The target is a DUF3558 domain-containing protein from Lentzea guizhouensis.

Target sequence: MAALTACAGPPAAPAPTPTSTVTTTSPRIDVAHDLTDVDVCALLTAADVKGPFVRPPAPFAGPGTCEFRAPTGLRLGLVITQRSYDDAKPLVLNGSEQVIDGHSTWWATGSDGTMTHCDMVVALTADHVLEVRAEQYPMDVVRIGSQTRVQVQSVLSRLPRK

Starting antibody Fv, numbered sequentially along each chain: VH: EVQLVESGGGLVQPGGSLRLSCAASGYISFLDIIHWVRQAPGKGLEWIGGIALLLKYTIFSPKFKGRFTISADTSKNTAYLQMNSLRAEDTAVYYCARNFGFYAMGYWGQGTLVTVSS VL: DIQMTQSPSSLSASVGDRVTITCRASSSVSDDDDHWYQQKPGKAPKLLIYSDIYLYSGVPSRFSGSRSGTDFTLTISSLQPEDFATYYCQQDDPYYTFGQGTKVEIK

Folding the sequences together gives this model.
Amino acid sequence: MAALTACAGPPAAPAPTPTSTVTTTSPRIDVAHDLTDVDVCALLTAADVKGPFVRPPAPFAGPGTCEFRAPTGLRLGLVITQRSYDDAKPLVLNGSEQVIDGHSTWWATGSDGTMTHCDMVVALTADHVLEVRAEQYPMDVVRIGSQTRVQVQSVLSRLPRK
Amino acid sequence: EVQLVESGGGLVQPGGSLRLSCAASGYISFLDIIHWVRQAPGKGLEWIGGIALLLKYTIFSPKFKGRFTISADTSKNTAYLQMNSLRAEDTAVYYCARNFGFYAMGYWGQGTLVTVSS
Amino acid sequence: DIQMTQSPSSLSASVGDRVTITCRASSSVSDDDDHWYQQKPGKAPKLLIYSDIYLYSGVPSRFSGSRSGTDFTLTISSLQPEDFATYYCQQDDPYYTFGQGTKVEIK
């Protein structure tokens, strides 16, 4: 008689990983977003970064950029840029593919001895990507990737749909 | 490895023009701002302005707006400082610098000397 | 317009002394960071402290930064001969304004 020792577990087991076959494919973009008039500073809330913002979200490198600061020592930057996914991937050295809520994502984590970072390029349209940089002080190499993924999920949920 | 190399300095007459280049190598992200900072002999550091290289968005010190312009060629990962109507007071070592994280200037070139003298 | 007032403009100290350099922003409506740089004669500046308190990679632990309101402080806990240099603070809102510098001379 088999006993049910784990009644409520994690989500269903992931589907088998597809075998990599083709060198070049179009990025996966499951949801067509309307990127007109998007304010990237509105795409994350204080709850998404687990606390009140240390200062109001604001541009850091000109219009269309936004930096968010959390009391946990997280600093997160967002921008939507007009470049294809394949043209933007070189911005993240030593990256890997993943899919976040139906969107192809090229990402990497790293450390420079004083903080950890996570960089992501997320396909939004054929010619636009979301670029993300998370920096965590003090270093947290274990969690920064999964935390940044959750924040990207929040961004994608708030982008207007076509 | 991030490296920054300035070039284009030299001797120029008052009223003349000069274009400085800052070639960046290594990884470039949307965070990356290339700053121009000058230092007159025996004086302190003076921020001129910067450009978000991939976004081509410029930020200027109010002091330098008008005579100086900043541009970029993203295909060459290069920022430019165009200086017009040069004066003796513009004699300085001109550095380019690249941010570390969002705001600190973590990477600096070696500097290029501009001498404005008749 | 933000002005950064750095004090002292110069100082002389002995090896082993505690050195404190202060930067004051003229006004600020934000919690913008302060960054500290070391520059030796004939060399480019070098980042020491970023975001008020964090040591840049490779910077000795005798360097530290602190903040109280619009007052920012660089401290060298035990001055070494290689710390002879000029030190600059820098604020980044809305412009990347440097303090005028503090020259540290070692006797």

All structures and changes in binding described here are computed predictions, and none has been checked by experiment.

## Trial 1: Heavy position 29

What does heavy S29N do in CDR-H1? It is predicted to strengthen binding. Ser29 has no steady partner, while the longer asparagine hydrogen-bonds to target Asp119 on a strand. That bond plausibly outweighs the loss of packing between heavy Leu54 and target Leu91. This design becomes the template, the base for further replacements.

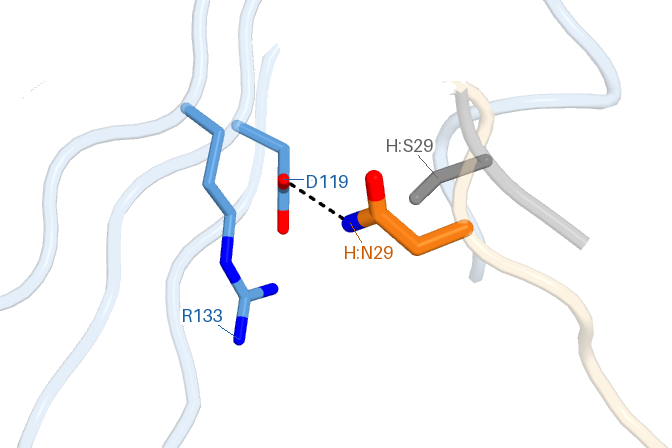
Heavy S29N beside target Asp119 and Arg133, with the old side chain in gray, the new one in orange and target residues in blue. Here and below, any dashes link polar atoms that lie close in one sampled model; the text counts only contacts that most of the models share.

## Trial 2: Light positions 33 and 92

How does light D33Y/D92Y compare? It is predicted to be neutral. Light Asp33 forms salt bridges with target Arg69 and Arg75, and light Asp92 with Arg69. Tyr33 packs against both arginines instead, while Tyr92 only grazes target Phe60. Packing, here and in small gains elsewhere, may offset the lost polar bonds. The template stays.

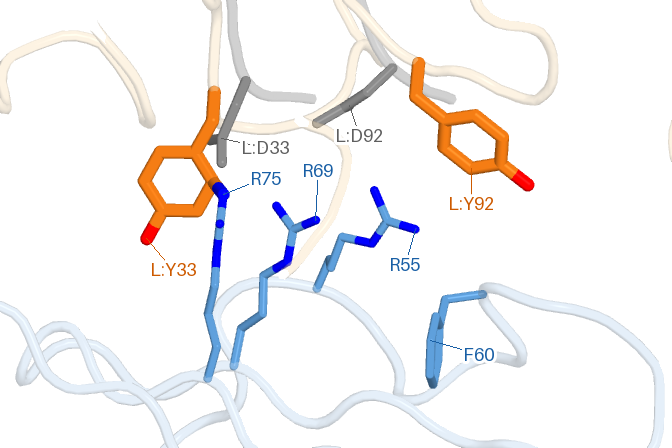
Light D33Y/D92Y with target Arg55, Phe60, Arg69 and Arg75.

## Trial 3: Heavy position 102

What happens with heavy F102L in CDR-H3? It is predicted to weaken binding sharply. Heavy Phe102 lies against target Phe60, Glu67, Arg75, Leu76, Gly77 and Glu135, mostly strand residues. With leucine, the complex cannot be modelled reliably, which suggests that a smaller hydrophobic group is a poor substitute for the flat ring.

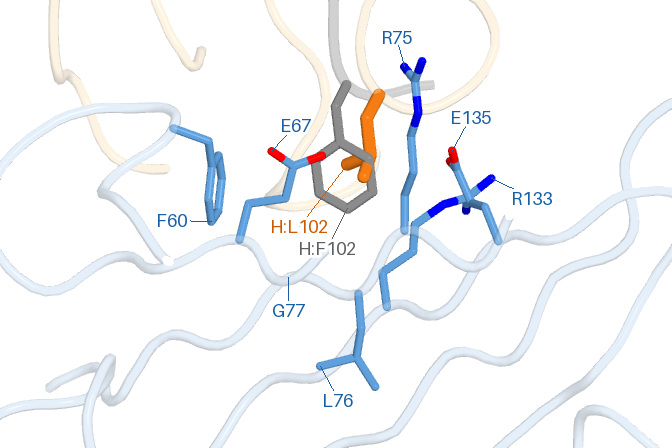
Heavy F102L among target Phe60, Glu67, Arg75, Gly77, Arg133 and Glu135.

## Trial 4: Heavy position 30

What about heavy F30Y in CDR-H1? It is predicted to be strongly deleterious. Heavy Phe30 rests on target Val79, Glu131 and Val132. Tyrosine keeps Glu131 but leaves the valines for Thr81, Arg83 and Leu91, hydrogen-bonding to Arg83. The hydroxyl probably does not fit the original site, and even a new salt bridge from heavy Asp32 to target Arg133 fails to compensate.

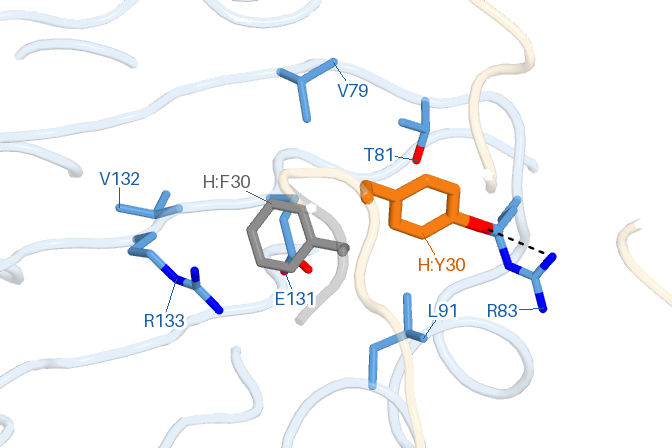
Heavy F30Y with target Val79, Thr81, Arg83, Leu91, Glu131 and Val132.

## Trial 5: Heavy position 102

How does heavy F102I fare? It scores far below the template. As with leucine, no trustworthy binding arrangement emerges, so there are no new contacts to read. Isoleucine branches close to the backbone and probably cannot cover the surface from target Phe60 to Glu135 as the ring does.

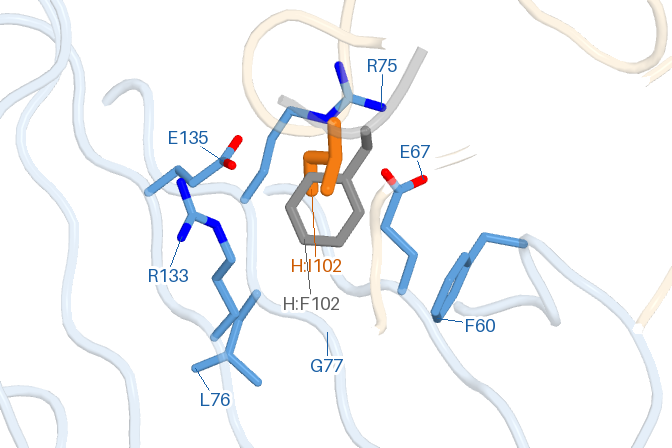
Heavy F102I with target Phe60, Glu67, Arg75, Gly77 and Glu135.

## Trial 6: Heavy 31 and light 92

What comes of heavy L31I/light D92E? The pair is predicted to boost binding. Heavy Ile31 packs against target Phe60 and Arg133 just as leucine does, and light Glu92 in CDR-L3 keeps the salt bridge to target Arg69. The gains appear nearby: heavy Phe30 adds target Phe60 and Gly77, and heavy Tyr27 adds target Val92. CDR-H1 may be settling more snugly, though neither replacement can be credited alone. Both enter the template.

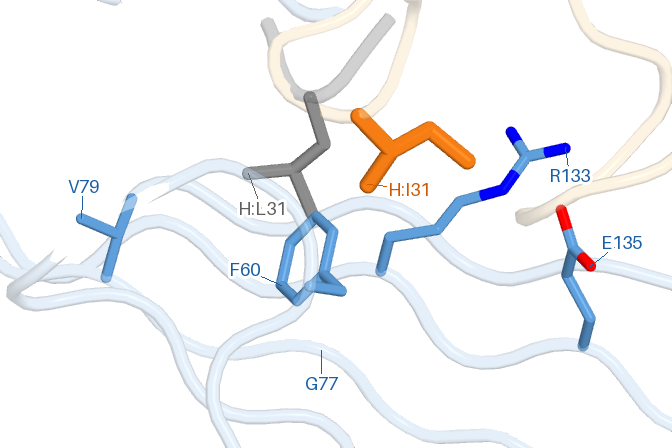
Heavy L31I with target Phe60, Gly77, Val79, Arg133 and Glu135.

## Trial 7: Light position 31

Does light D31Y in CDR-L1 make a difference? Predicted binding is essentially unchanged. Light Asp31 packs against target Arg55, and tyrosine does the same while also reaching Pro56. Extra contact with this target loop seems to be worth little, and the replacement is not kept.

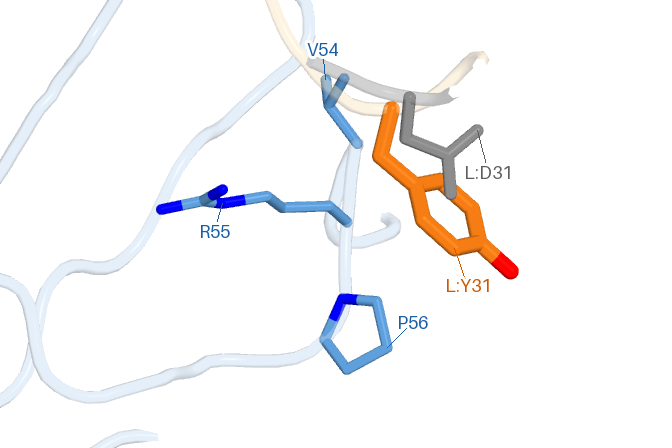
Light D31Y beside target Val54, Arg55 and Pro56.

## Trial 8: Heavy 27 and light 32

What is the effect of heavy Y27K/light D32K? It is predicted to be neutral. Heavy Tyr27 packs along target Leu91, Val92 and Leu93 and hydrogen-bonds to the backbone of the first two, whereas lysine retains only the Leu93 contact. Light Lys32 replaces a salt bridge to target Arg55 with a like charge close by. These apparent losses do not explain the even result, and the template stays.

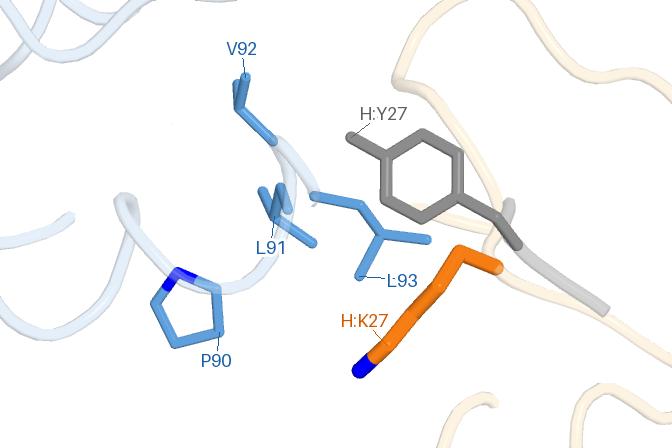
Heavy Y27K next to target Pro90, Leu91, Val92 and Leu93.

## Trial 9: Heavy position 30

Where does heavy F30N land? It scores far below the template. Heavy Phe30 now touches target Phe60, Gly77, Val79, Glu131, Val132 and Arg133. Asparagine keeps only Val79 and Glu131, with a hydrogen bond to the latter. As with tyrosine, a new polar bond appears to be a poor trade for the original packing.

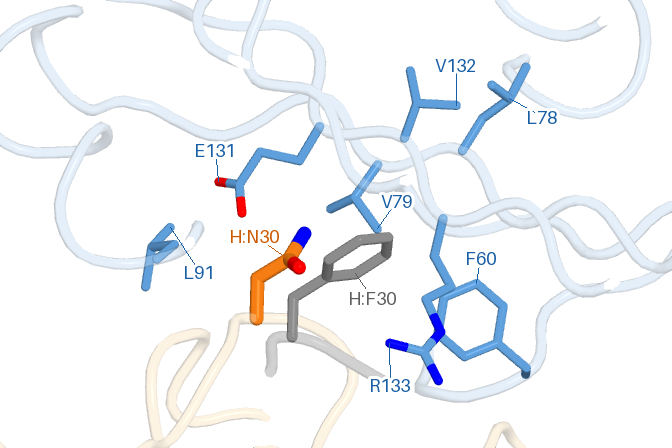
Heavy F30N with target Phe60, Val79, Glu131, Val132 and Arg133.

## Trial 10: Heavy 30 and light 33

What follows from heavy F30K/light D33E? The pair is predicted to diminish binding greatly. The modelled complex is too uncertain to show what replaces the packing of heavy Phe30 or the salt bridges of light Asp33. Glutamate preserves the charge, so losing the ring is the likelier cause, but the two are not tested separately.

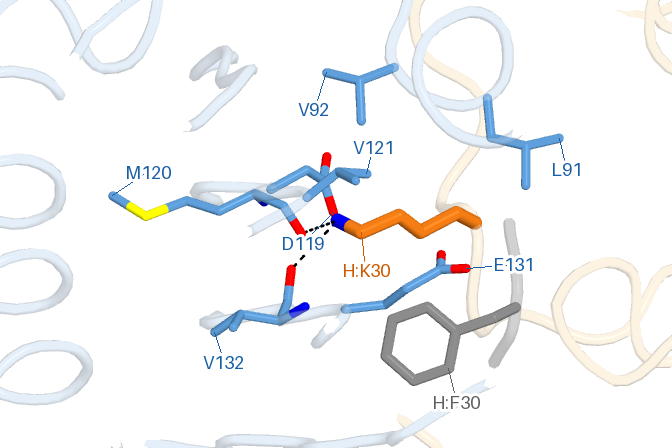
Heavy F30K near target Leu91, Val92, Asp119, Glu131 and Val132.

## Trial 11: Heavy positions 27 and 102

How does heavy Y27W/F102Y perform? It is predicted to be deleterious. Heavy Trp27 still touches target Leu91 and Leu93, but loses Val92 and the backbone hydrogen bonds. Heavy Tyr102 preserves the ring's packing and adds hydrogen bonds to the backbone of target Gly77 and Arg133. Burying a hydroxyl may cost more than those bonds return, although the tryptophan could also be responsible.

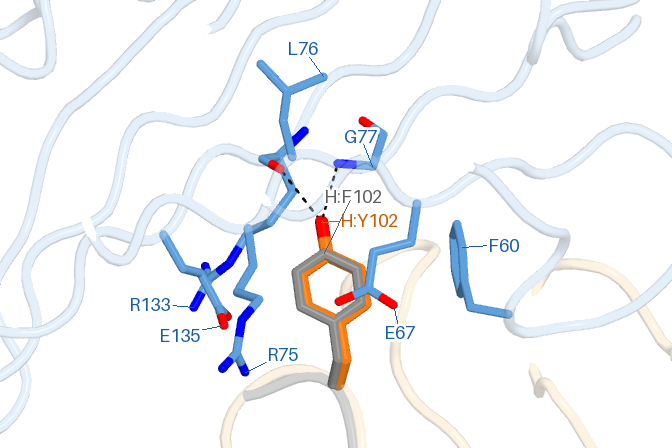
Heavy F102Y with target Phe60, Arg75, Gly77, Arg133 and Glu135.

## Trial 12: Light position 55

Does light L55S in CDR-L2 matter? It scores about level with the template. Leucine and serine both merely brush target Thr114, so the position probably contributes little to the interface. Leucine stays.

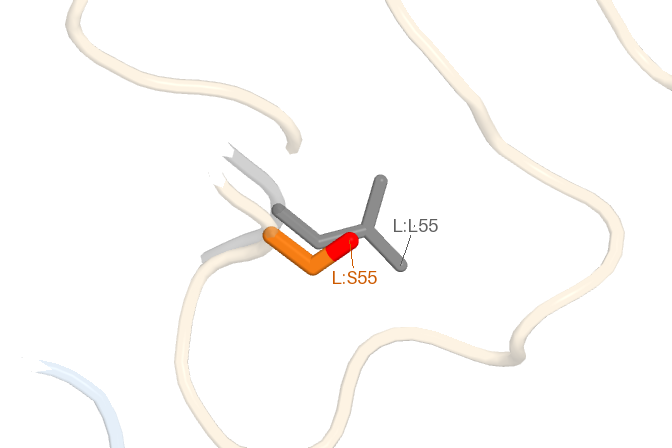
Light L55S, with no target residue close enough to be drawn.

## Trial 13: Heavy positions 31 and 102

What does heavy I31Y/F102Y bring? It is predicted to weaken binding substantially. Heavy Tyr31 keeps the packing against target Phe60 and Arg133 and adds hydrogen bonds to Asp119 and Arg133. Heavy Tyr102 again bonds to the target backbone at Gly77 and Arg133. Meanwhile, heavy Tyr27 loses its backbone bond to target Leu91 and its packing against Val92. Two tyrosines around the same arginine may crowd the site and displace CDR-H1.

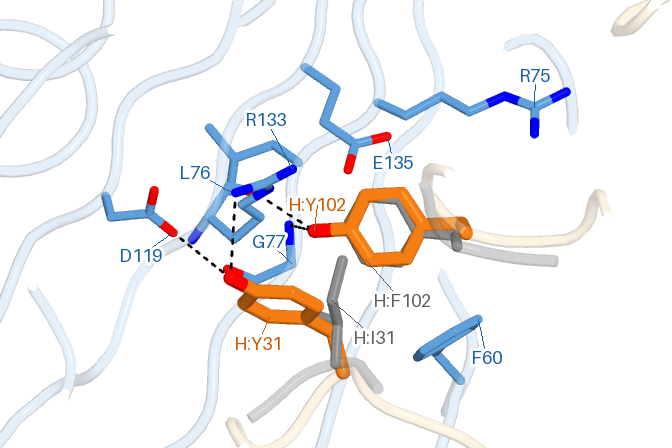
Heavy I31Y/F102Y with target Phe60, Gly77, Asp119, Arg133 and Glu135.

## Trial 14: Heavy positions 30 and 102

And heavy F30V/F102L? The pair scores far below the template. Both rings ordinarily touch target Phe60, Gly77 and Arg133, and with smaller aliphatic groups the antibody has no dependable modelled position. F102L is already heavily penalized alone, so this says little about valine itself.

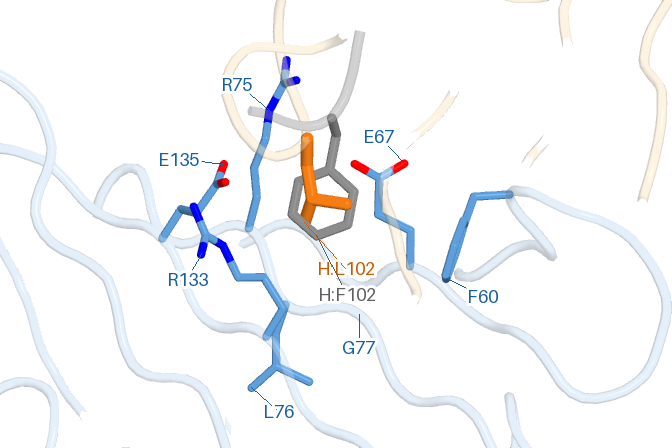
Heavy F102L with target Phe60, Arg75, Gly77, Arg133 and Glu135.

## Trial 15: Heavy positions 30 and 55

What results from heavy F30A/L55Y? The combination is predicted to be strongly deleterious. Alanine removes the ring at heavy 30, while tyrosine enlarges a CDR-H2 residue that only skims target Ala61, Thr65 and Thr81. The resulting structure is too uncertain to interpret. Loss of the ring would fit the earlier trials, though the tyrosine's share is unknown.

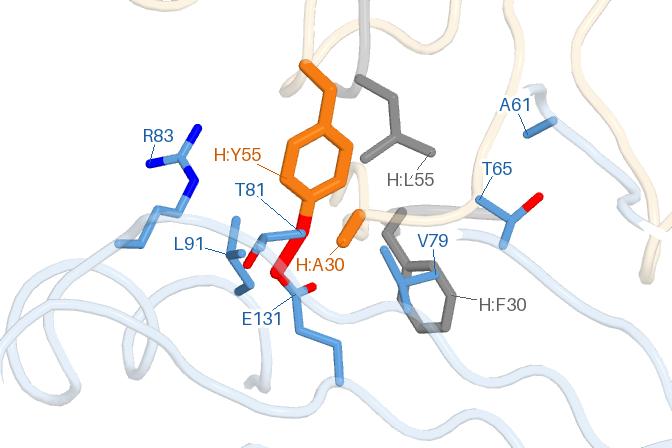
Heavy F30A/L55Y with target Ala61, Thr65, Val79, Thr81 and Glu131.

## Trial 16: Heavy 103 and light 33

How does heavy Y103G/light D33L turn out? It is predicted to be beneficial. Heavy Tyr103 hydrogen-bonds to target Arg55 and Glu67 and packs against Phe60 and Glu67, while glycine just grazes Arg75. Light Leu33 trades salt bridges to target Arg69 and Arg75 for packing against them. Light Asp32 and Ser51 also lose their bonds to target Arg55 and Arg75, respectively.

The gain is a backbone hydrogen bond from heavy Phe102 to target Glu135. Glycine may let CDR-H3 settle closer, and leucine may suit the arginines' hydrocarbon stems, but the contacts explain the result only partly and neither replacement is isolated. Both join the template.

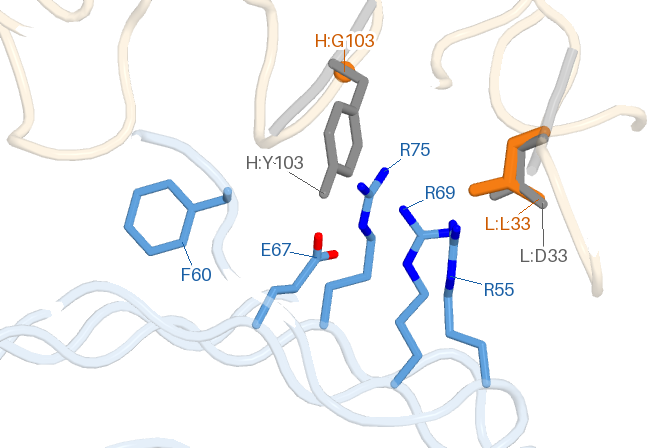
Heavy Y103G/light D33L with target Arg55, Phe60, Glu67, Arg69 and Arg75.

## Trial 17: Heavy position 102

What does heavy F102I do in this template? It is again predicted to diminish binding sharply. This time the contacts can be read: heavy Ile102 packs against target Phe60, Arg75 and Glu135 and makes backbone hydrogen bonds to the last two, but loses Glu67, Gly77 and Arg133. Light Tyr50 also loses its bond to the backbone of target Thr114. The ring's broad coverage again seems to be what counts.

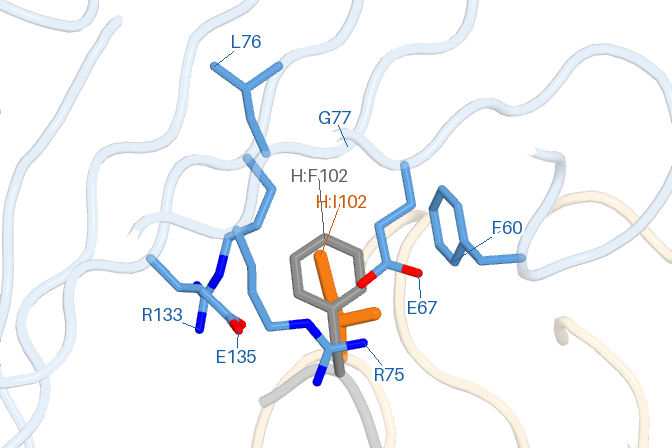
Heavy F102I with target Phe60, Glu67, Arg75, Gly77, Arg133 and Glu135.

## The resulting design

The best design comes from trial 16 and carries heavy S29N/L31I/Y103G and light D33L/D92E. It is predicted to bind far more strongly than the starting antibody, with a confidently modelled interface.

Its sequence: VH: EVQLVESGGGLVQPGGSLRLSCAASGYINFIDIIHWVRQAPGKGLEWIGGIALLLKYTIFSPKFKGRFTISADTSKNTAYLQMNSLRAEDTAVYYCARNFGFGAMGYWGQGTLVTVSS VL: DIQMTQSPSSLSASVGDRVTITCRASSSVSDDLDHWYQQKPGKAPKLLIYSDIYLYSGVPSRFSGSRSGTDFTLTISSLQPEDFATYYCQQEDPYYTFGQGTKVEIK

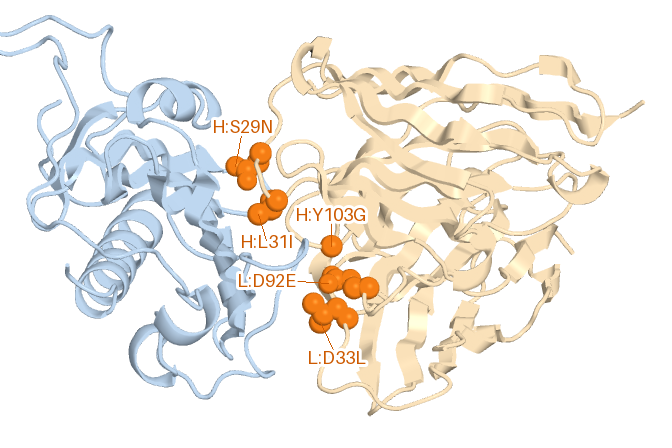
The whole final complex, with the target in pale blue, the binder in pale orange and side chains that differ from the start as orange spheres.

## What this target wants

Above all, the predictions favor phenylalanine at heavy 30 and 102, covering the target strands around Gly77, Val79 and Glu131 to Glu135, along with nearby Phe60. Every design that replaces either ring scores lower, even when tyrosine adds hydrogen bonds. Beside them, the favored design has heavy Asn29 bonding to target Asp119 and a compact hydrophobic residue, heavy Ile31, against target Phe60 and Arg133.

Around the target's arginines, the predictions favor a mix of packing and charge. Light Leu33 lies against Arg69 and Arg75, light Glu92 forms salt bridges with both, and light Asp93 pairs with Arg55. Glycine at heavy 103 is favored together with light Leu33. Heavy Tyr57 and Phe100 and light Tyr50 and Tyr54 add contacts with target loops, but their importance is untested.

Light 31 and 55 look tolerant, as do heavy 27 and light 32 when both become lysine. The main things to avoid are smaller or more polar side chains in place of the two phenylalanines, and tyrosines at heavy 31 and 102 together. In these predictions, extra hydrogen bonds do not make up for changing either ring.